Q: The target is a stress responsive alpha-beta barrel domain protein from Sebaldella, or possibly one domain of it: MIVHIVFFKLKNYPVGIKELKENIAALKDKIKEIREFQVGEDFSREDRSYDLALYSAFDTKEDLESYAINKDHLEVINNYVKVYCDHTKVVDFEK

The starting design is a 63-residue minibinder: NKGYSFTIEDVQEAMILFLNEKTDEGYALLEEFQKAAKENGISERQERLLASLEAFVKEYAAQ

Here is the predicted structure of the unmutated complex.
Amino acid sequence: MIVHIVFFKLKNYPVGIKELKENIAALKDKIKEIREFQVGEDFSREDRSYDLALYSAFDTKEDLESYAINKDHLEVINNYVKVYCDHTKVVDFEK
Amino acid sequence: NKGYSFTIEDVQEAMILFLNEKTDEGYALLEEFQKAAKENGISERQERLLASLEAFVKEYAAQ
Repeated sequence: MIVHIVFFKLKNYPVGIKELKENIAALKDKIKEIREFQVGEDFSREDRSYDLALYSAFDTKEDLESYAINKDHLEVINNYVKVYCDHTKVVDFEK
Repeated sequence: NKGYSFTIEDVQEAMILFLNEKTDEGYALLEEFQKAAKENGISERQERLLASLEAFVKEYAAQ
């Protein structure tokens, strides 16, 4: 099983975080390859903290690739991630 | 493999350029990736990603 973890840092917290969280979470019902999908807002608010995290899981690396280039996912990137986020960081691993 | 190293993020950016109707920039990236495949060779993963981008562009162009 493939785990895909993303940390999001907003340009101007908390502007857009609700829209970002909701639209990322909605992908679970739109993309058949997703096996696990959890989105959470950071509560620590320390200098080292990011603002939002995604935990996701897929059966194969190819399923993760299909997710990454899926049109619904690209629309979320284009309309929410690029609009509200300064940057992201990603870790992909097998469990 | 000695090929040009484009990533899934580069492919995503190309697809997003087409979605935003920035067609000239989208084709410039597609041609760059195709050139890398032809001249330098690319990995199996890169081949799958390039094929996906080509299919995406065909659907975009048919609208």

Where do they meet?

A: On a helical face of the target. The binder's helix 1 lays I8, Q12, M15, I16 and L19 along a patch formed by target A68, I69, L74 and I77, while its E13 and N20 reach target K82 and N78. From helix 3, binder R45 and R48 face the acidic target pair E62 and E65. All structures and binding outcomes here come from computer prediction, not measurement.

Q: Would L19M+R45S hurt how this binder sticks to the target?

A: No, it is predicted to help. Methionine at 19 keeps leucine's contact with target L74 and extends to E75. Serine at 45 trades a salt bridge with target E65 for a hydrogen bond. Binder L49 now meets E65, while I8 slips from E65 and A68. Either substitution could be responsible, and this mutant becomes the incumbent, the best design so far.

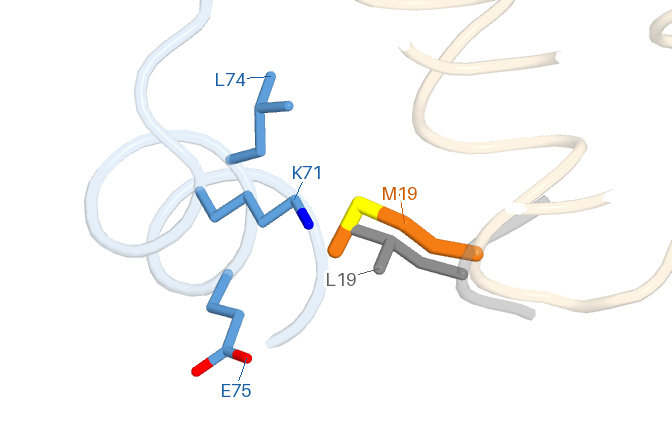
L19M beside target K71, L74 and E75, with the old side chain gray, the new one orange and target residues blue. Each close-up shows one of several predicted models, with close polar atoms joined by dashes; the text counts only contacts that most of the models share.

Q: If Q12E+S45R were the only difference from the incumbent, would binding remain the same?

A: No, predicted binding falls sharply. Glutamate at 12 still touches target A68 and L74, but lacks the amide that lets glutamine donate a hydrogen bond to the A68 backbone. Arginine at 45 restores the salt bridge with target E65, so an added ion pair is no guarantee of improvement.

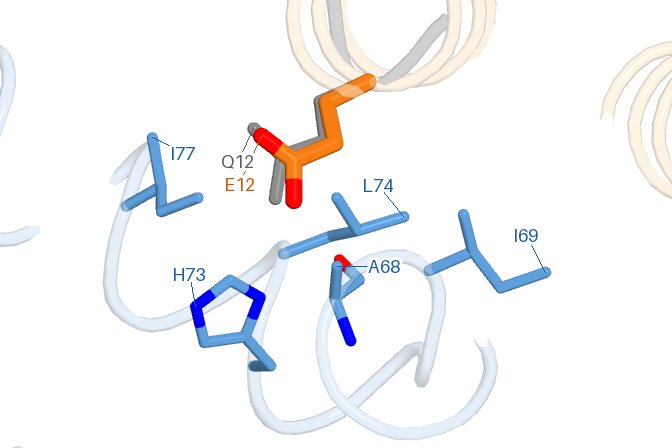
Q12E with target A68, I69, H73, L74 and I77.

Q: Q12V+S45H: keep or toss, binding-wise?

A: Toss; modelled binding worsens. Valine stays against target A68 and L74 but cannot bond to the backbone, and histidine touches target E65 without serine's hydrogen bond. Binder I8 regains E65, while I16 loses target K82. The missing hydrogen bonds are a plausible cause.

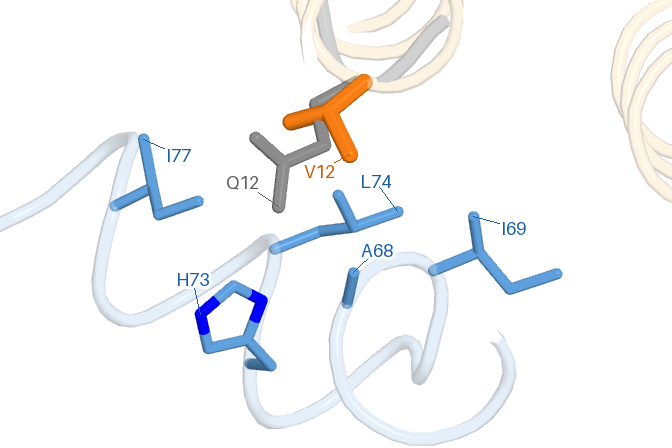
Q12V with target A68, I69, H73, L74 and I77.

Q: Would I8R+E13D weaken the binder's hold?

A: No, it should help, according to the prediction. Isoleucine at 8 was only grazing the target. Arginine lies along target L64 and A68 and forms a salt bridge with D92, on a strand. The shorter aspartate at 13 keeps the bridge to target K82. The new contacts suggest R8 matters more, though it is not tested alone. Both substitutions join the incumbent.

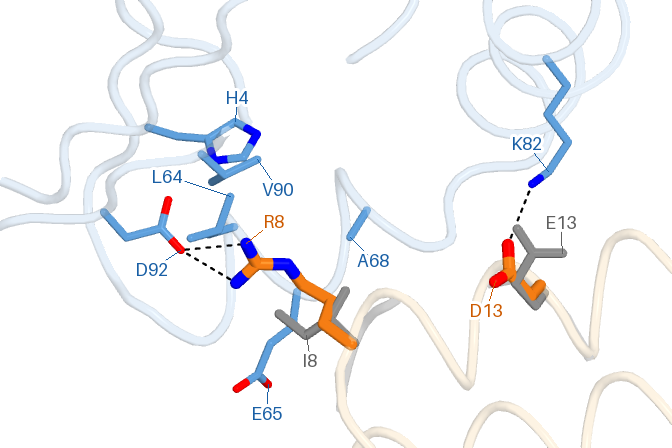
I8R and E13D with target residues including L64, A68, K82 and D92.

Q: With R8S+M15Y as the only difference, would binding stay the same?

A: No, it is expected to decrease. Serine is too short to span the gap to target D92 and makes no lasting contact. Tyrosine at 15 touches target I69 and L74 just as methionine does, so its ring finds no new partner. Binder F56, on helix 3, also loses its contact with target K71.

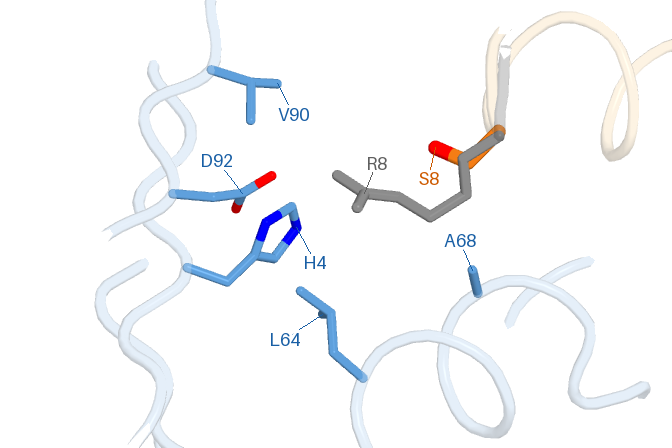
R8S with target H4, L64, A68, V90 and D92.

Q: Keep or toss D13W+S45N?

A: Toss; computed binding is much worse. Tryptophan rests against target K82 but cannot pair with its charge, and asparagine only skims target E65. Binder R8 picks up a salt bridge to E65, but R48 loses its own and L49 loses contact there too.

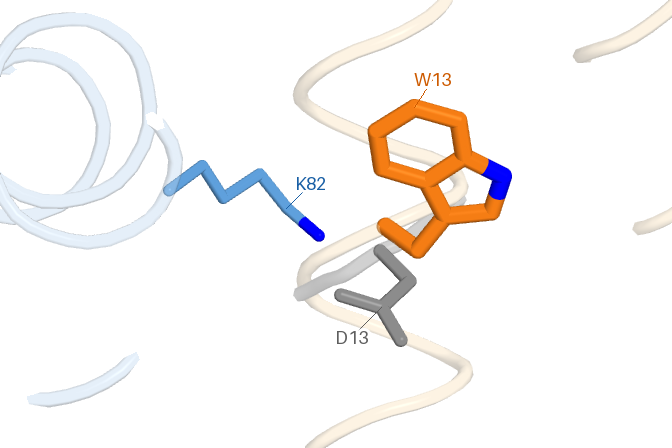
D13W beside target K82.

Q: Would R48G+S52F hurt binding?

A: Yes, it is predicted to hurt badly. Glycine removes the arginine that bridges target E62 and E65, and tends to destabilize helices. Phenylalanine adds bulk where serine sat lightly by target I69. The mutant has no reliable placement on the target, so its contacts cannot settle the cause.

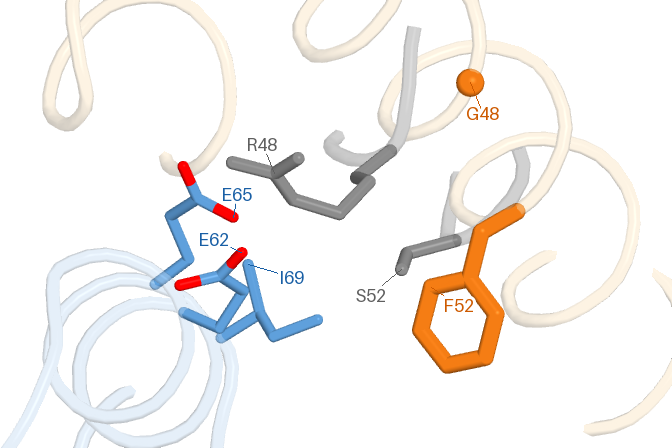
R48G and S52F, laid onto the earlier design's pose, with target E62, E65 and I69.

Q: Would binding be unchanged with V11Y+Q12W?

A: No, the prediction is a large decrease. Tyrosine at 11 loses valine's faint contact with target I69. Tryptophan at 12 spreads over target A68, H73, L74 and I77 but gives up the backbone hydrogen bond. The binder shifts, its E9 and M19 meet target K82 and K71, and R8 loses L64, A68 and D92. The bulky rings may force that move.

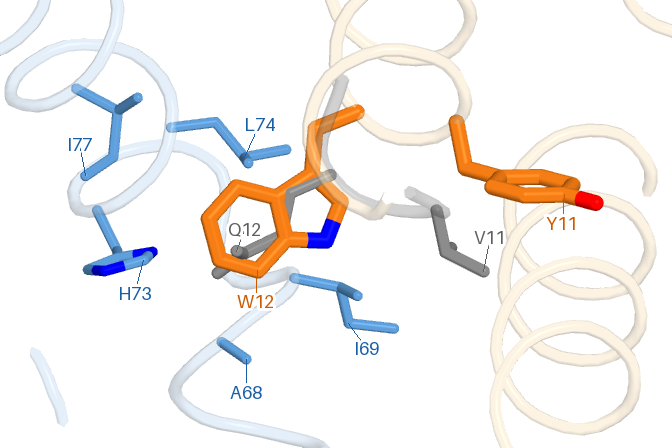
Q12W and V11Y with target A68, I69, H73, L74 and I77.

Q: M19K+E59D: keep or toss?

A: Toss; predicted binding worsens. Lysine preserves the contacts with target L74 and E75 and adds a salt bridge to E75. On helix 3, however, shortening E59 to aspartate breaks a bridge to target K71, and binder F56 leaves K71 as well. That loss may outweigh the gain.

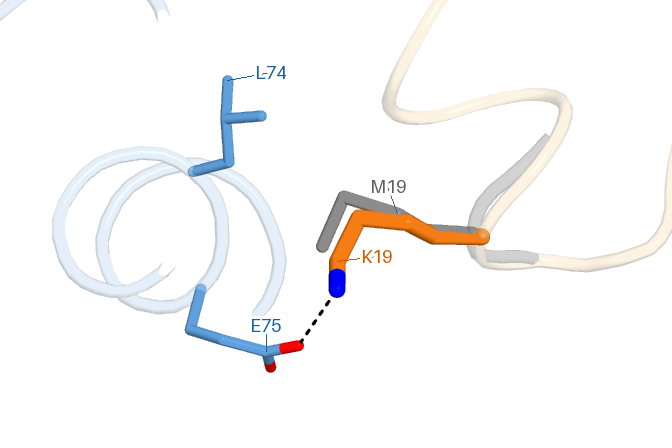
M19K beside target L74 and E75.

Q: Would M15L+N20H hurt the interaction?

A: Yes, it is expected to. Leucine covers target I69 and L74 as methionine does, while histidine moves the hydrogen bond at 20 from target N78 to E75. Binder M19 and R48 gain contact with target K71 and E65, so the contacts offer no clear explanation.

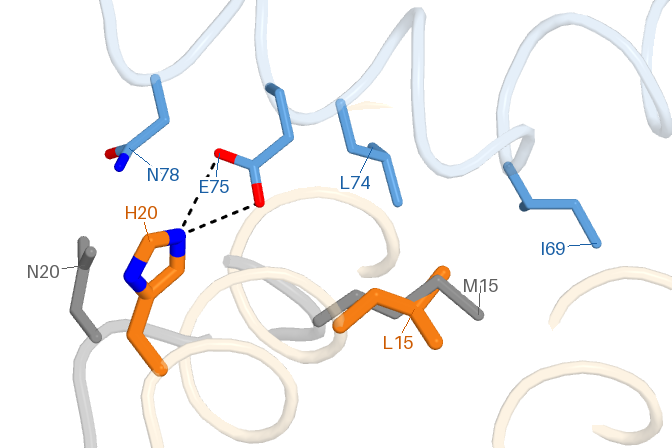
M15L and N20H with target I69, L74, E75 and N78.

Q: If only R8L+M19L differed, would binding hold steady?

A: No, modelled binding decreases. Leucine at 8 keeps target A68 but loses L64 and has no charge for D92. Leucine at 19 only brushes target L74, E75 and their neighbors, and binder F56 loses target K71. Both sites seem to suit the longer side chains.

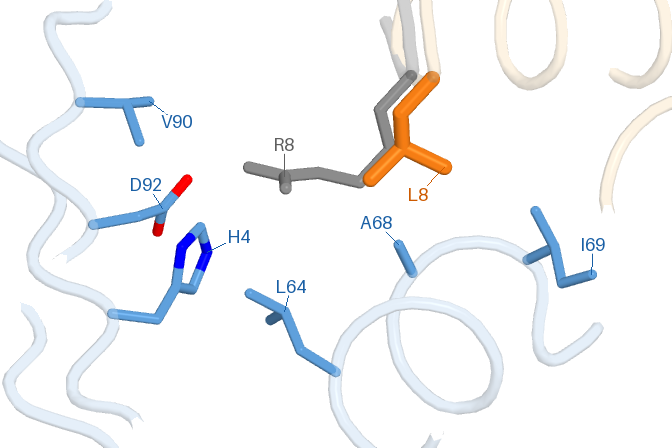
R8L with target residues including L64, A68 and D92.

Q: Q12E+F56M: keep or toss?

A: Either; predicted binding is about the same, so the incumbent stays. Glutamate again loses the bond to the target A68 backbone, and methionine at 56 lets go of target K71. That hydrogen bond therefore looks dispensable here, and the drop with Q12E+S45R may owe more to position 45, although the backgrounds differ.

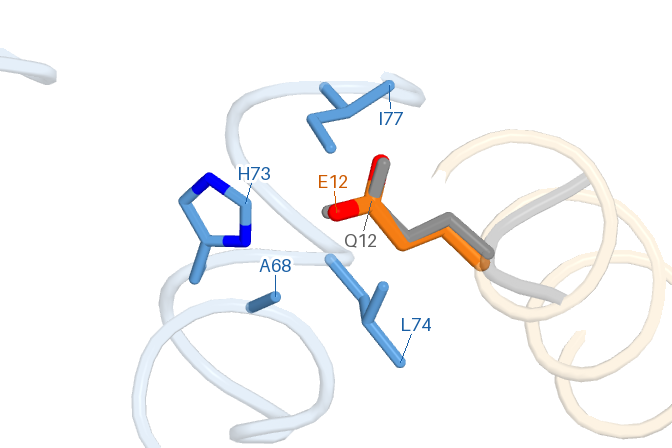
Q12E with target A68, H73, L74 and I77.

Q: Would M19R+R48N hurt how the binder sticks?

A: Yes, severely, by the prediction. Arginine brings a charge to where methionine lay on target L74 and E75, and neutral asparagine cannot form salt bridges with target E62 and E65. No trustworthy pose emerges. This also happens with R48G+S52F, which points toward losing R48 as the shared cause.

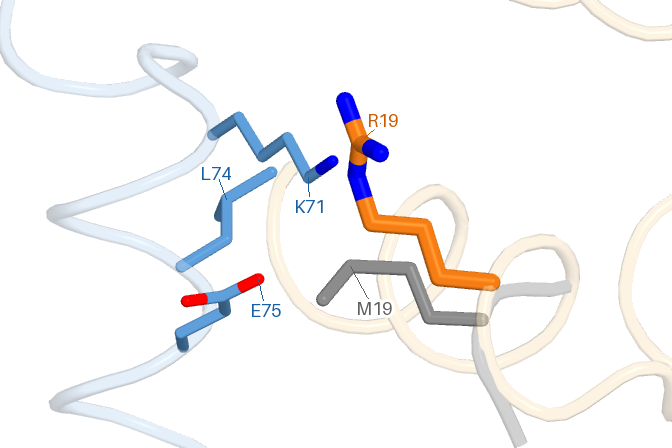
M19R with target K71, L74 and E75.

Q: Would R8F+L17Y leave binding as it is?

A: No, computed binding drops steeply. Phenylalanine touches target L64 and E65 but gives up A68 and the salt bridge with D92, and binder F56 loses target K71. Position 17 makes no stable target contact with either side chain, so any effect from it is probably indirect.

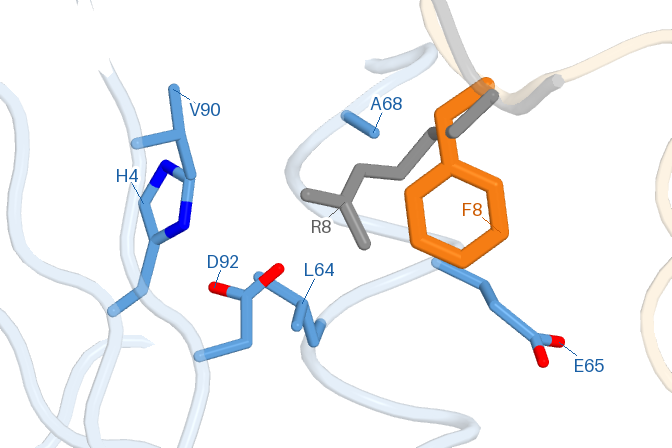
R8F with target residues including L64, E65, A68 and D92.

Q: Keep or toss N20Y+L49Y?

A: Toss; binding is predicted to be far worse. Tyrosine at 20 loses the hydrogen bond to target N78, and tyrosine at 49 leaves target E65. The binder moves, bringing its M19 to target K71 and F56 to L74 while R8 loses L64, A68 and D92. The rings may not fit the earlier pose.

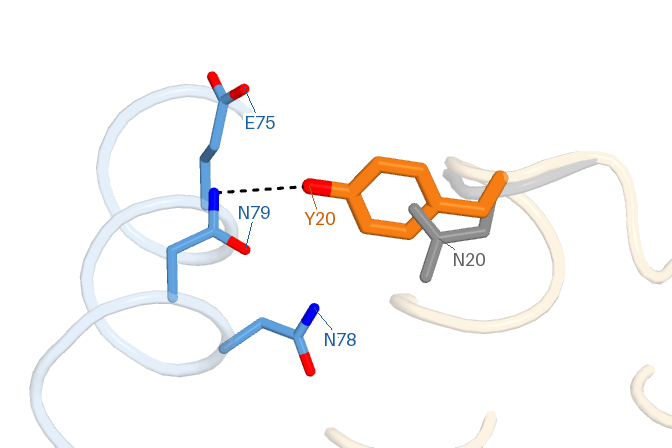
N20Y with target E75, N78 and N79, the old binder laid onto the new pose.

Q: Would R8Y+S52V weaken binding?

A: Yes, greatly, in the prediction. Tyrosine touches target L64, E65 and A68 and hydrogen-bonds to D92, but carries no charge. Valine settles against target I69. Along helix 1, Q12 trades side-chain contact with target A68 for I77, D13 loses its bridge to K82, and I16 leaves N78. Local gains seem to disturb the rest of that helix.

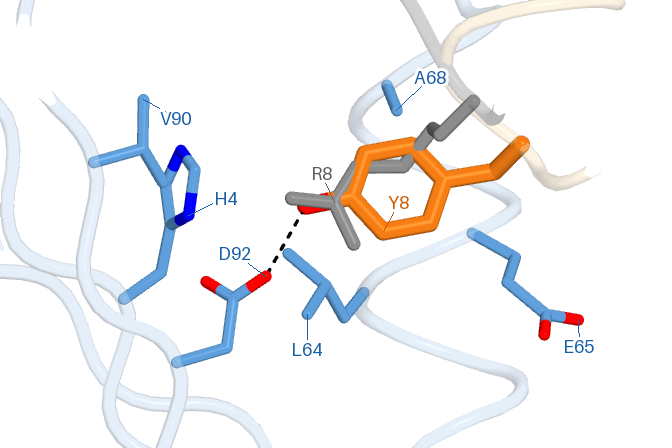
R8Y with target residues including L64, E65, A68 and D92.

Q: If F56R+V57A were the only difference, would binding remain the same?

A: No, it is predicted to increase. Arginine keeps phenylalanine's contact with target K71 and adds a hydrogen bond to the backbone of target I69. That bond may outweigh the like charge of K71, whose partner, binder E59, could soften the repulsion. R8 loses target L64. Position 57 stays off the interface, though a contribution from alanine is not excluded. This is the new incumbent.

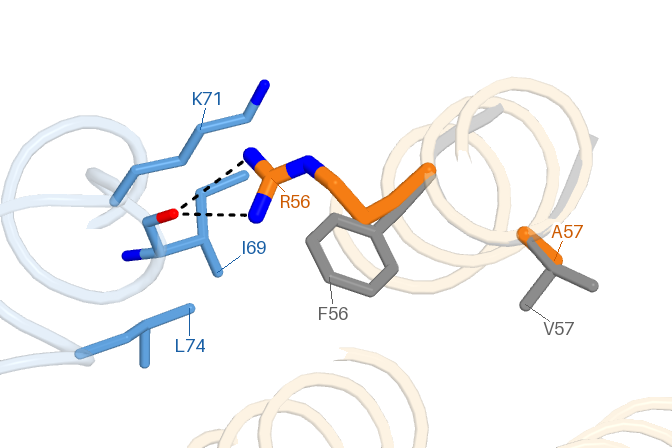
F56R and V57A with target I69, K71 and L74.

Q: N20E+S52W: keep or toss?

A: Toss; expected binding worsens. Glutamate keeps the hydrogen bond to target N78. Tryptophan covers target E62, E65, S66 and I69, and binder R8 regains L64, but R48 loses its salt bridge with E62. The ring may crowd that arginine, and the added negative charge near target E75 may also cost something.

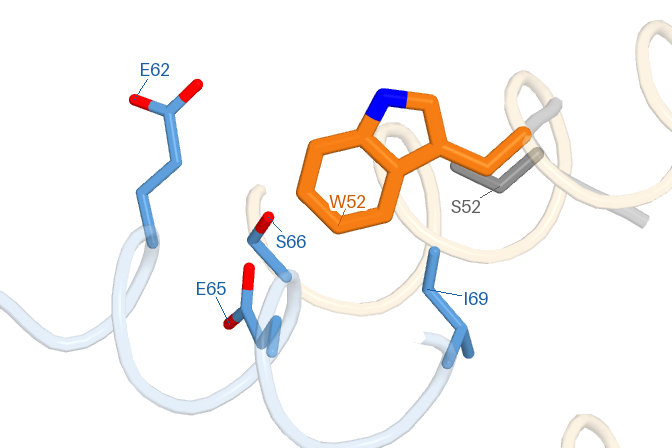
S52W with target E62, E65, S66 and I69.

Q: Which design comes out best overall?

A: The one carrying I8R+E13D+L19M+R45S+F56R+V57A. It is predicted to bind far better than the start, with a confidently modelled interface. Its sequence is: NKGYSFTREDVQDAMILFMNEKTDEGYALLEEFQKAAKENGISESQERLLASLEARAKEYAAQ

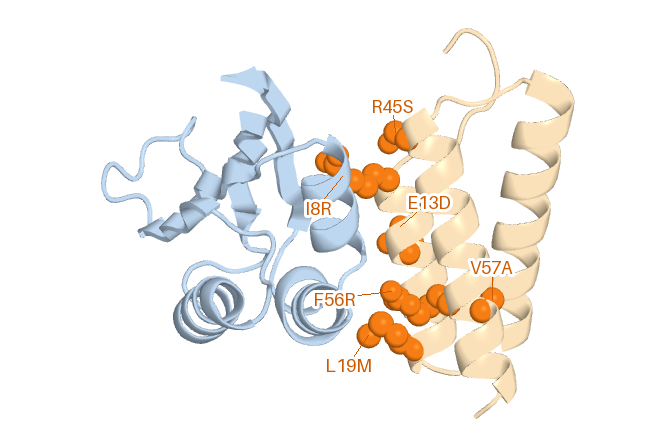
The final complex, with the target pale blue, the binder pale orange and side chains that differ from the start as orange spheres.

Q: What does this target want from a binder?

A: The predictions favor a nonpolar center ringed by well-placed charges, though paired substitutions leave each preference an inference. On binder helix 1, M15, I16 and M19 cover target L74 and its neighbors. Around them, arginine at 8 reaches target D92, an acid at 13 pairs with K82, and asparagine at 20 bonds to N78. Glutamine at 12 bonds to the target A68 backbone, although glutamate can be tolerated.

On helix 3, the predictions favor R48 against target E62 and E65, with small, polar S45 and nonpolar L49 beside E65. Arginine at 56 bonds to the target I69 backbone, and glutamate at 59 has the length to reach K71.

They argue against removing R8 or R48, enlarging S45, or putting large aromatic rings at 8, 12, 13, 20, 49 or 52, where added bulk often comes with lost salt bridges or a displaced binder.